Nanobody variants against a TPA1/OFD1 prolyl 3,4-dihydroxylase domain protein

Our target is a prolyl 3,4-dihydroxylase TPA1/OFD1 N-terminal domain-containing protein from Gammaproteobacteria.

Here is the target sequence: MFPNLNDIDFKDEPYKFFSSSPNTDDKTISTWLDWFENQAPWRLVETDFYEQHEFSLLNMDLPECVSILAHEDTLNHVKSKVEELFNVRLSSNLEVIAHKLVKGQTIRIHNDFLNINDRETHRVLLQLNRNFDESNGGFLMIFKGKEPEDLVEIIEPISGSVQGFEISSESHHAVSTIHSGERYTVVYSFREIVND

And here is the starting nanobody, numbered straight along its chain: EVQLVESGGGVVQPGGSLRLSCAASGFTFSIAAMYWYRQAAGIERELIASIIPGGDTYYVDSVKGRFTISRDNSENTMYLQMNSLRAEDTGLYYCAAKEARGSGRFRLSNAYWGQGTLVTVSS

Every structure and binding outcome that follows is a computed prediction, and none has been measured.

Round 1. As far as binding the target goes, the replacement Lys98Trp is predicted to be highly detrimental. In the starting design, our first parent, this CDR3 lysine hydrogen bonds to the backbone of target Glu149. Tryptophan probably cannot copy the reach of that slender, flexible side chain, though the variant has no reliable docked structure to check. We keep the parent.

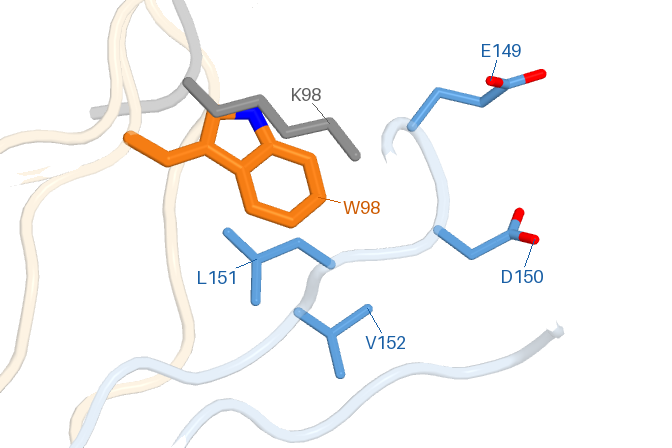
Lys98Trp beside target Glu149 to Val152, with the old side chain in gray, the new one in orange and target residues in blue. Only one of the repeated predictions is pictured each time, with dashes for its possible hydrogen bonds; some don't hold up in repeat predictions, and the text doesn't count them.

Round 2. Against the target, Tyr58Trp/Leu108Gln makes for an essentially unchanged binder in the prediction. In CDR2, tryptophan keeps the tyrosine's contact with target Pro148 and adds target Glu149. In CDR3, Leu108 lies along target residues Leu151 to Ile154 and pairs its backbone with target Val152, whereas glutamine finds no lasting partner. The nanobody shifts, losing some CDR2 packing while its Arg105 gains a salt bridge to target Asp7. Gains may offset losses, but we cannot separate the replacements, and neither is kept.

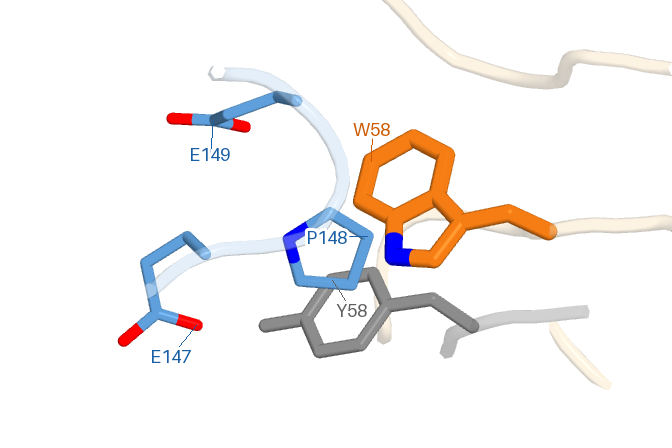
Tyr58Trp beside target Glu147, Pro148 and Glu149.

Round 3. The predicted outcome of Leu108Ile for engagement of the target is a loss. Isoleucine is as hydrophobic as leucine but branches closer to the backbone, which might disturb the pairing with target Val152. That remains an inference, since the variant's placement is uncertain. Leucine stays.

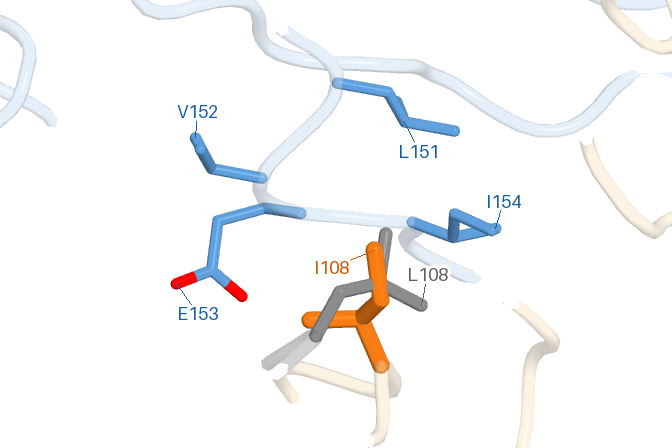
Leu108Ile beside target Leu151 to Ile154.

Round 4. For predicted binding, Gly54Asp/Leu108Met is strongly detrimental. The backbone of Gly54, in CDR2, hydrogen bonds to target His179, and adding a side chain could crowd that close approach. Methionine may also fit less snugly than Leu108. With two changes and no dependable complex, we cannot assign the blame, and both are dropped.

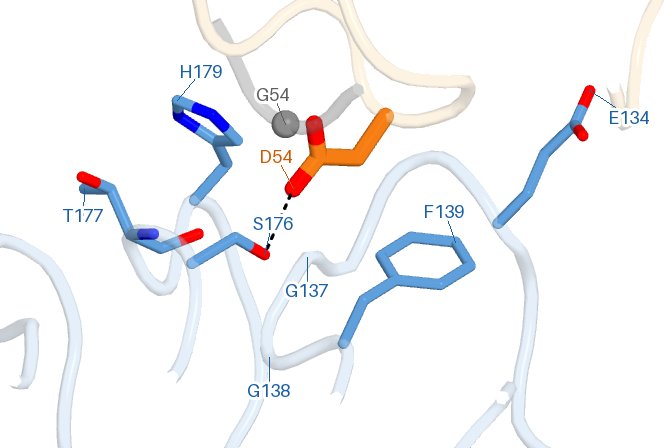
Gly54Asp among target Glu134, Phe139, Thr177 and His179.

Round 5. Arg105Tyr makes for a worse predicted binder. This CDR3 arginine forms salt bridges with target Asp9 and Glu153, hydrogen bonds to target Ser19 and rests against target Phe17 and Ile155. Tyrosine offers a packing surface but no positive charge for those acids, which may be why the variant finds no convincing position. We stay with arginine.

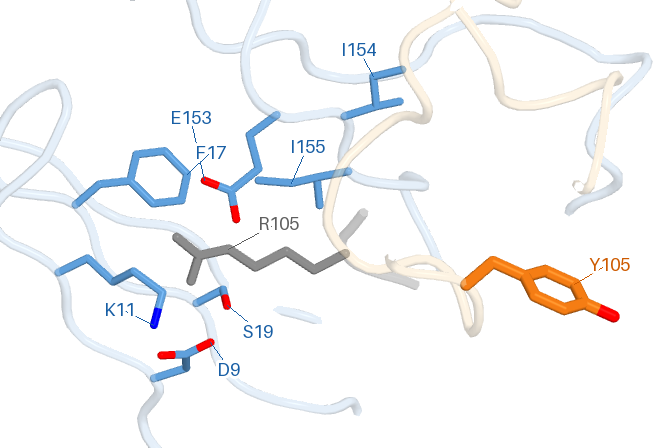
Arg105Tyr, overlaid on the parent's pose, near target Asp9, Phe17, Ser19 and Glu153.

Round 6. The outcome of Phe106Tyr for computed engagement is an improvement. In CDR3, Phe106 pairs its backbone with target Ile154 and lies against target Ile154 and Glu156. Tyrosine preserves all of this and adds a hydrogen bond to that glutamate. A hydroxyl suits a ring sitting next to a carboxylate, and it plausibly explains the gain. This variant becomes the parent.

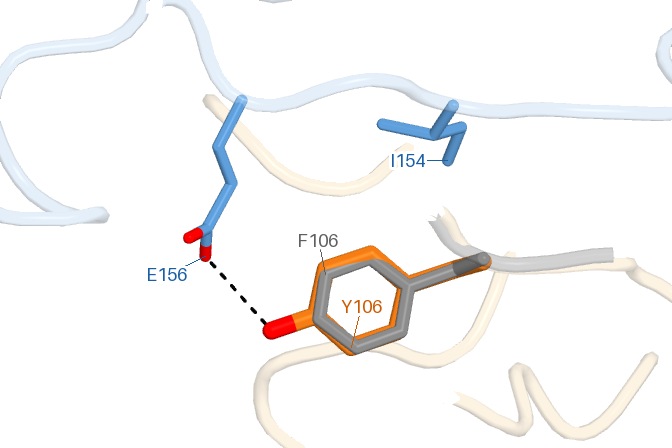
Phe106Tyr beside target Ile154 and Glu156.

Round 7. As far as modelled binding goes, Gly55Asp is highly beneficial. Neither residue at this CDR2 position holds a contact with the target, although nearby binder Pro53 now touches target Leu151. The contacts hardly explain so large an effect. Perhaps aspartate, being less flexible than glycine, helps set the shape of the loop. We carry Asp55 forward with Tyr106.

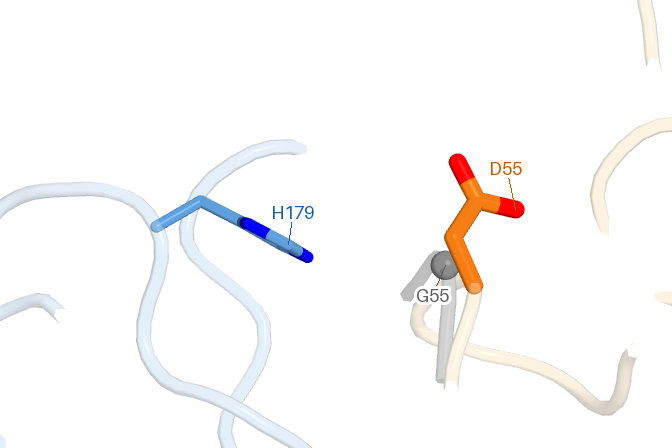
Gly55Asp shown with target His179.

Round 8. Leu108Arg is expected to make a much worse binder. Arginine gives up the leucine's packing and its backbone pairing with target Val152. It instead forms salt bridges with target Asp9 and Glu153, close to the like charge of target Lys11. The nanobody moves, gaining contacts around target Glu134 but pulling its Pro53 off target Leu151 and Ile154. The new salt bridges apparently do not repay the lost fit, and the parent stands.

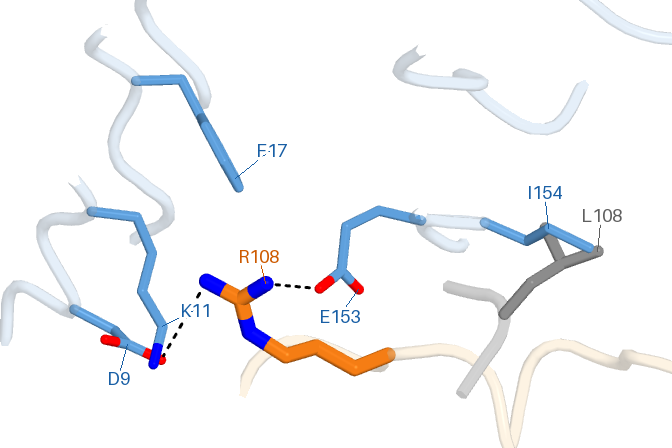
Leu108Arg, with the parent overlaid on the new pose, near target Asp9, Lys11 and Glu153.

Round 9. The computed result of Pro53Trp is a loss of engagement. The proline sits against target Leu151 and Ile154. Tryptophan keeps the isoleucine contact and reaches target Glu134 and Phe139, but leaves the leucine. Meanwhile binder Ile52 loses target Met141, and binder Tyr106 loses its packing against target Ile154. The large ring seems to win contacts at its neighbours' expense, so proline stays.

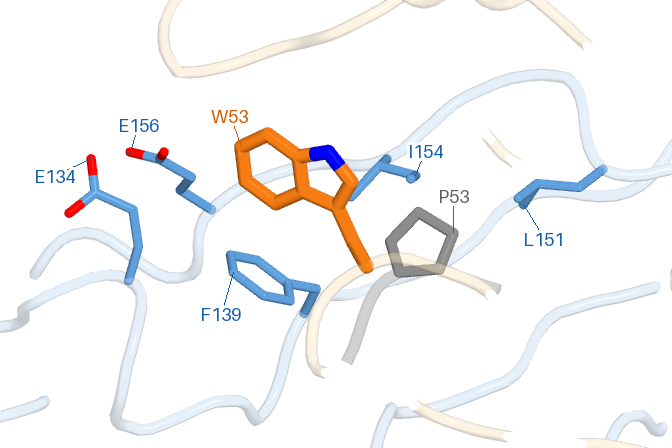
Pro53Trp among target Glu134, Phe139, Leu151 and Ile154.

Round 10. For binding the target, Ser50Met is predicted to be very detrimental. This small CDR2 serine touches target Pro148, and methionine extends to target Glu149 and Leu151 as well. Despite some gains elsewhere, binder Tyr35 loses its hydrogen bond to the backbone of target Pro148 and its packing against target Glu149, while binder Pro53 leaves target Leu151. Methionine probably intrudes on space that is already well used, and it is not kept.

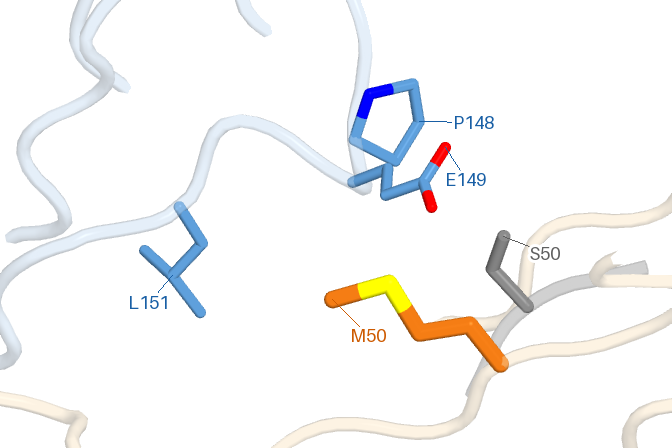
Ser50Met beside target Pro148, Glu149 and Leu151.

Round 11. Against the target, Leu108Ala makes for a far worse modelled binder. Alanine only grazes target Glu153, and the nanobody changes position. Binder Gly104 loses its backbone pairing with target Glu156, and binder Arg105 loses its hydrogen bond to target Ser19 and its packing against target Ile155. This suggests that the leucine, which we retain, helps align CDR3 along the target strand.

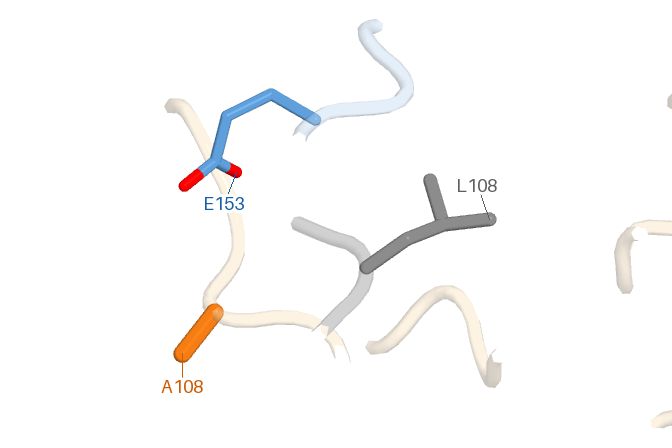
Leu108Ala, with the parent overlaid on the new pose, beside target Glu153.

Round 12. The predicted outcome of Tyr35Asp/Asp56Val is a large loss. In CDR1, aspartate makes none of the tyrosine's contacts with target Pro148 and Glu149, and it brings negative charge toward an acidic patch. In CDR2, Asp56 touches target Ser176 and hydrogen bonds to the side chain and backbone of target Thr177. Valine cannot make those bonds and meets target Pro148 instead. Either change could be responsible, and neither goes forward.

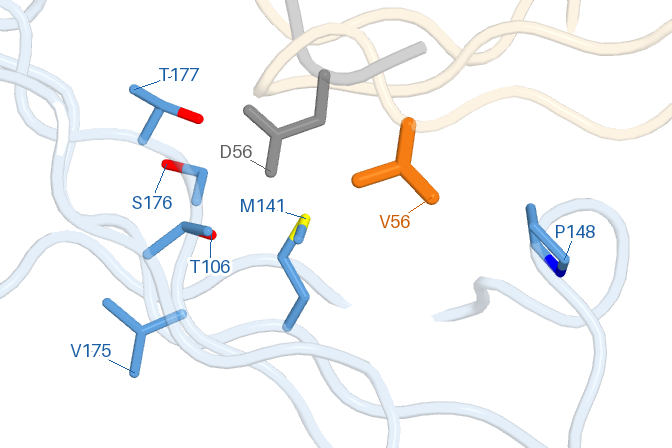
Asp56Val among target Pro148, Ser176 and Thr177.

Round 13. As far as computed binding goes, Tyr35Lys/Gly54His is severely detrimental. Lysine might complement target Glu149, but it removes the ring that covers target Pro148. Histidine adds bulk where the binder backbone approaches target His179. The complex is too uncertain to tell us which matters more, and the parent is unchanged.

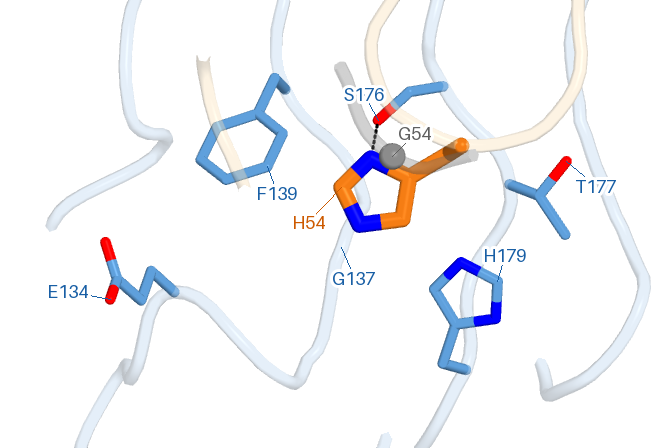
Gly54His among target Glu134, Phe139, Thr177 and His179.

Round 14. Tyr106Glu makes for a much poorer predicted binder. It removes the ring lying against target Ile154 and puts a negative charge where the hydroxyl bonds to target Glu156. Lost packing and repulsion are both plausible, although the variant cannot be placed with confidence. Tyrosine remains.

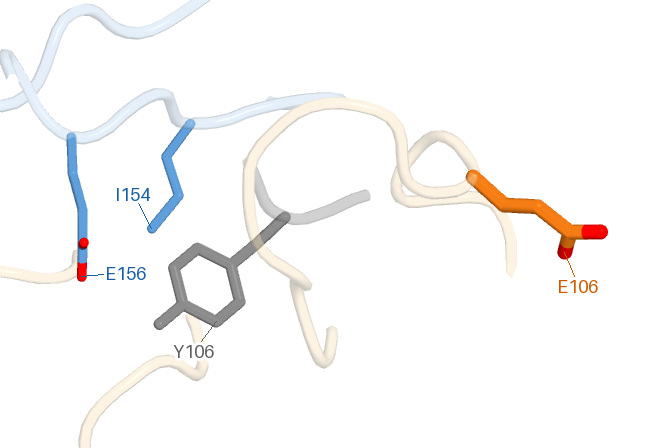
Tyr106Glu, overlaid on the parent's pose, beside target Ile154 and Glu156.

Round 15. The outcome of Gly104Tyr for modelled engagement is no real change. The backbone pairing with target Glu156 survives, and the ring reaches target Ile158. Elsewhere, binder Arg105 gains a hydrogen bond and binder Lys98 loses one. This position seems to work mainly through its backbone, with room for a side chain that adds little. The parent keeps glycine.

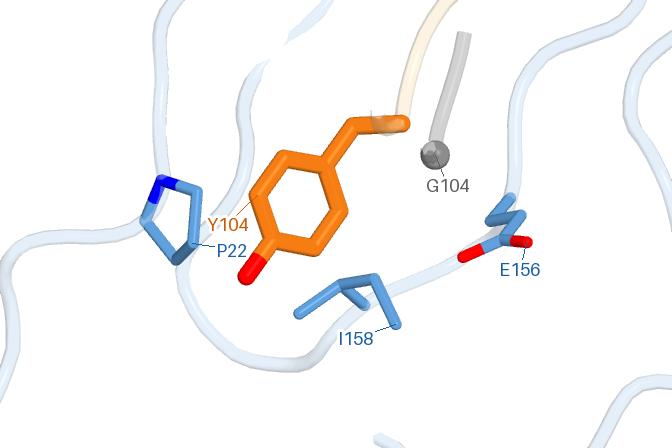
Gly104Tyr beside target Pro22, Glu156 and Ile158.

Round 16. For predicted binding, Tyr35Ile is strongly detrimental. Isoleucine loses both the hydrogen bond to the backbone of target Pro148 and the packing against target Pro148 and Glu149. Here position 35 changes alone, so we can infer that hydrophobicity is not enough, and that the tyrosine's reach, ring or hydroxyl matters. We keep it.

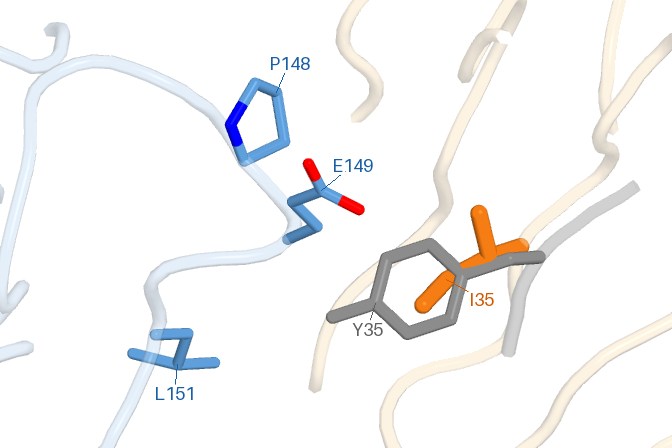
Tyr35Ile beside target Pro148, Glu149 and Leu151.

Round 17. Against the target, Asp56His is expected to make a far worse binder. Histidine hydrogen bonds to target Thr106 and leans on target Arg108 and Met141, but it abandons target Ser176 and Thr177, just as valine does. A short carboxylate appears better suited to accepting hydrogen bonds from that threonine. Aspartate stays.

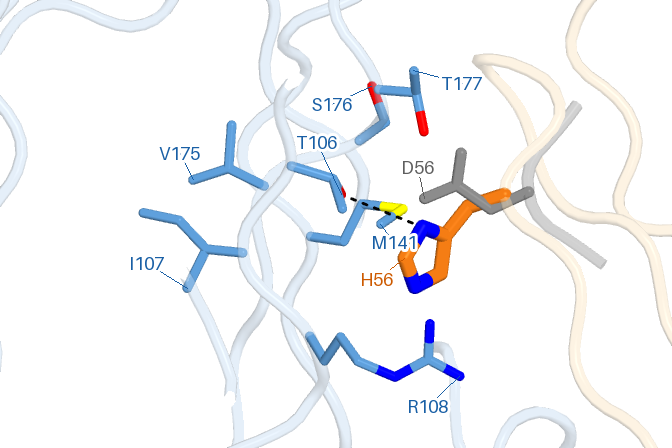
Asp56His among target Thr106, Arg108, Met141 and Thr177.

Round 18. The predicted outcome of Ile52Leu/Asn110Asp is improved engagement. In CDR2, leucine keeps the isoleucine's hydrophobic contacts with target Met141 and Phe143, while trading target Leu151 for Pro148. Position 110, in CDR3, has no persistent target partner before or after. Binder Arg105 gains contacts with target Asp9 and Ser19, while binder Lys98 and Leu108 give up some of theirs. The contacts offer no clear cause, and neither replacement can take the credit alone. Both are kept.

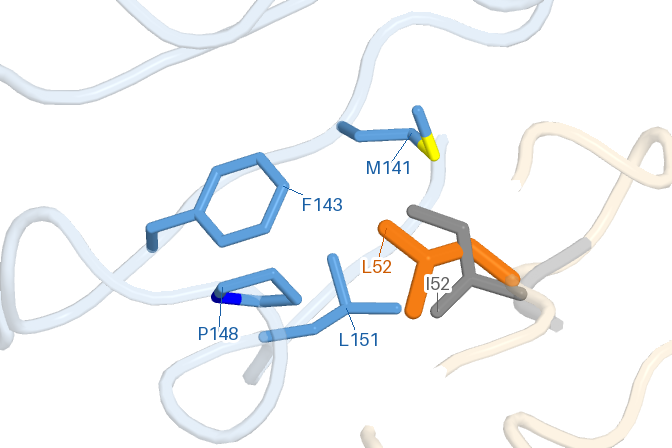
Ile52Leu among target Met141, Phe143, Pro148 and Leu151.

The best design overall therefore carries Ile52Leu/Gly55Asp/Phe106Tyr/Asn110Asp. It is predicted to bind far better than the start, with a confidently modelled interface.

Here is its sequence: EVQLVESGGGVVQPGGSLRLSCAASGFTFSIAAMYWYRQAAGIERELIASILPGDDTYYVDSVKGRFTISRDNSENTMYLQMNSLRAEDTGLYYCAAKEARGSGRYRLSDAYWGQGTLVTVSS

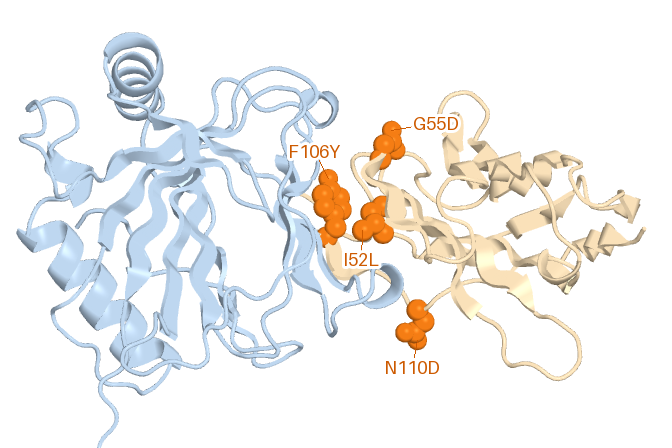
The whole final complex, with the target in pale blue, the binder in pale orange and the side chains that differ from the start as orange spheres.

So what does this target want from a binder? The predictions favor a CDR3 that pairs backbone to backbone with target Val152, Ile154 and Glu156. Along that loop, they favor arginine at 105 for target Asp9 and Glu153, tyrosine at 106 for both packing and hydrogen bonding, and leucine at 108, where every lone replacement tried does worse. Around target Pro148 and Glu149, they favor the binder's aromatic Tyr35, slender Lys98 and small Ser50.

In CDR2, the predictions favor an aliphatic side chain at 52 against target Met141 and Phe143, compact proline at 53, and aspartate at 56 for target Thr177. Aspartate at 55 is strongly favored even without a direct contact. Glycine is the cautious choice at 54, though the evidence there, as for Leu52 and Asp110, comes only from paired replacements. The things to avoid are bulk at binder positions 50, 53 and 98, negative charge at 106, and new contacts that come at the price of the existing backbone pairing and packing.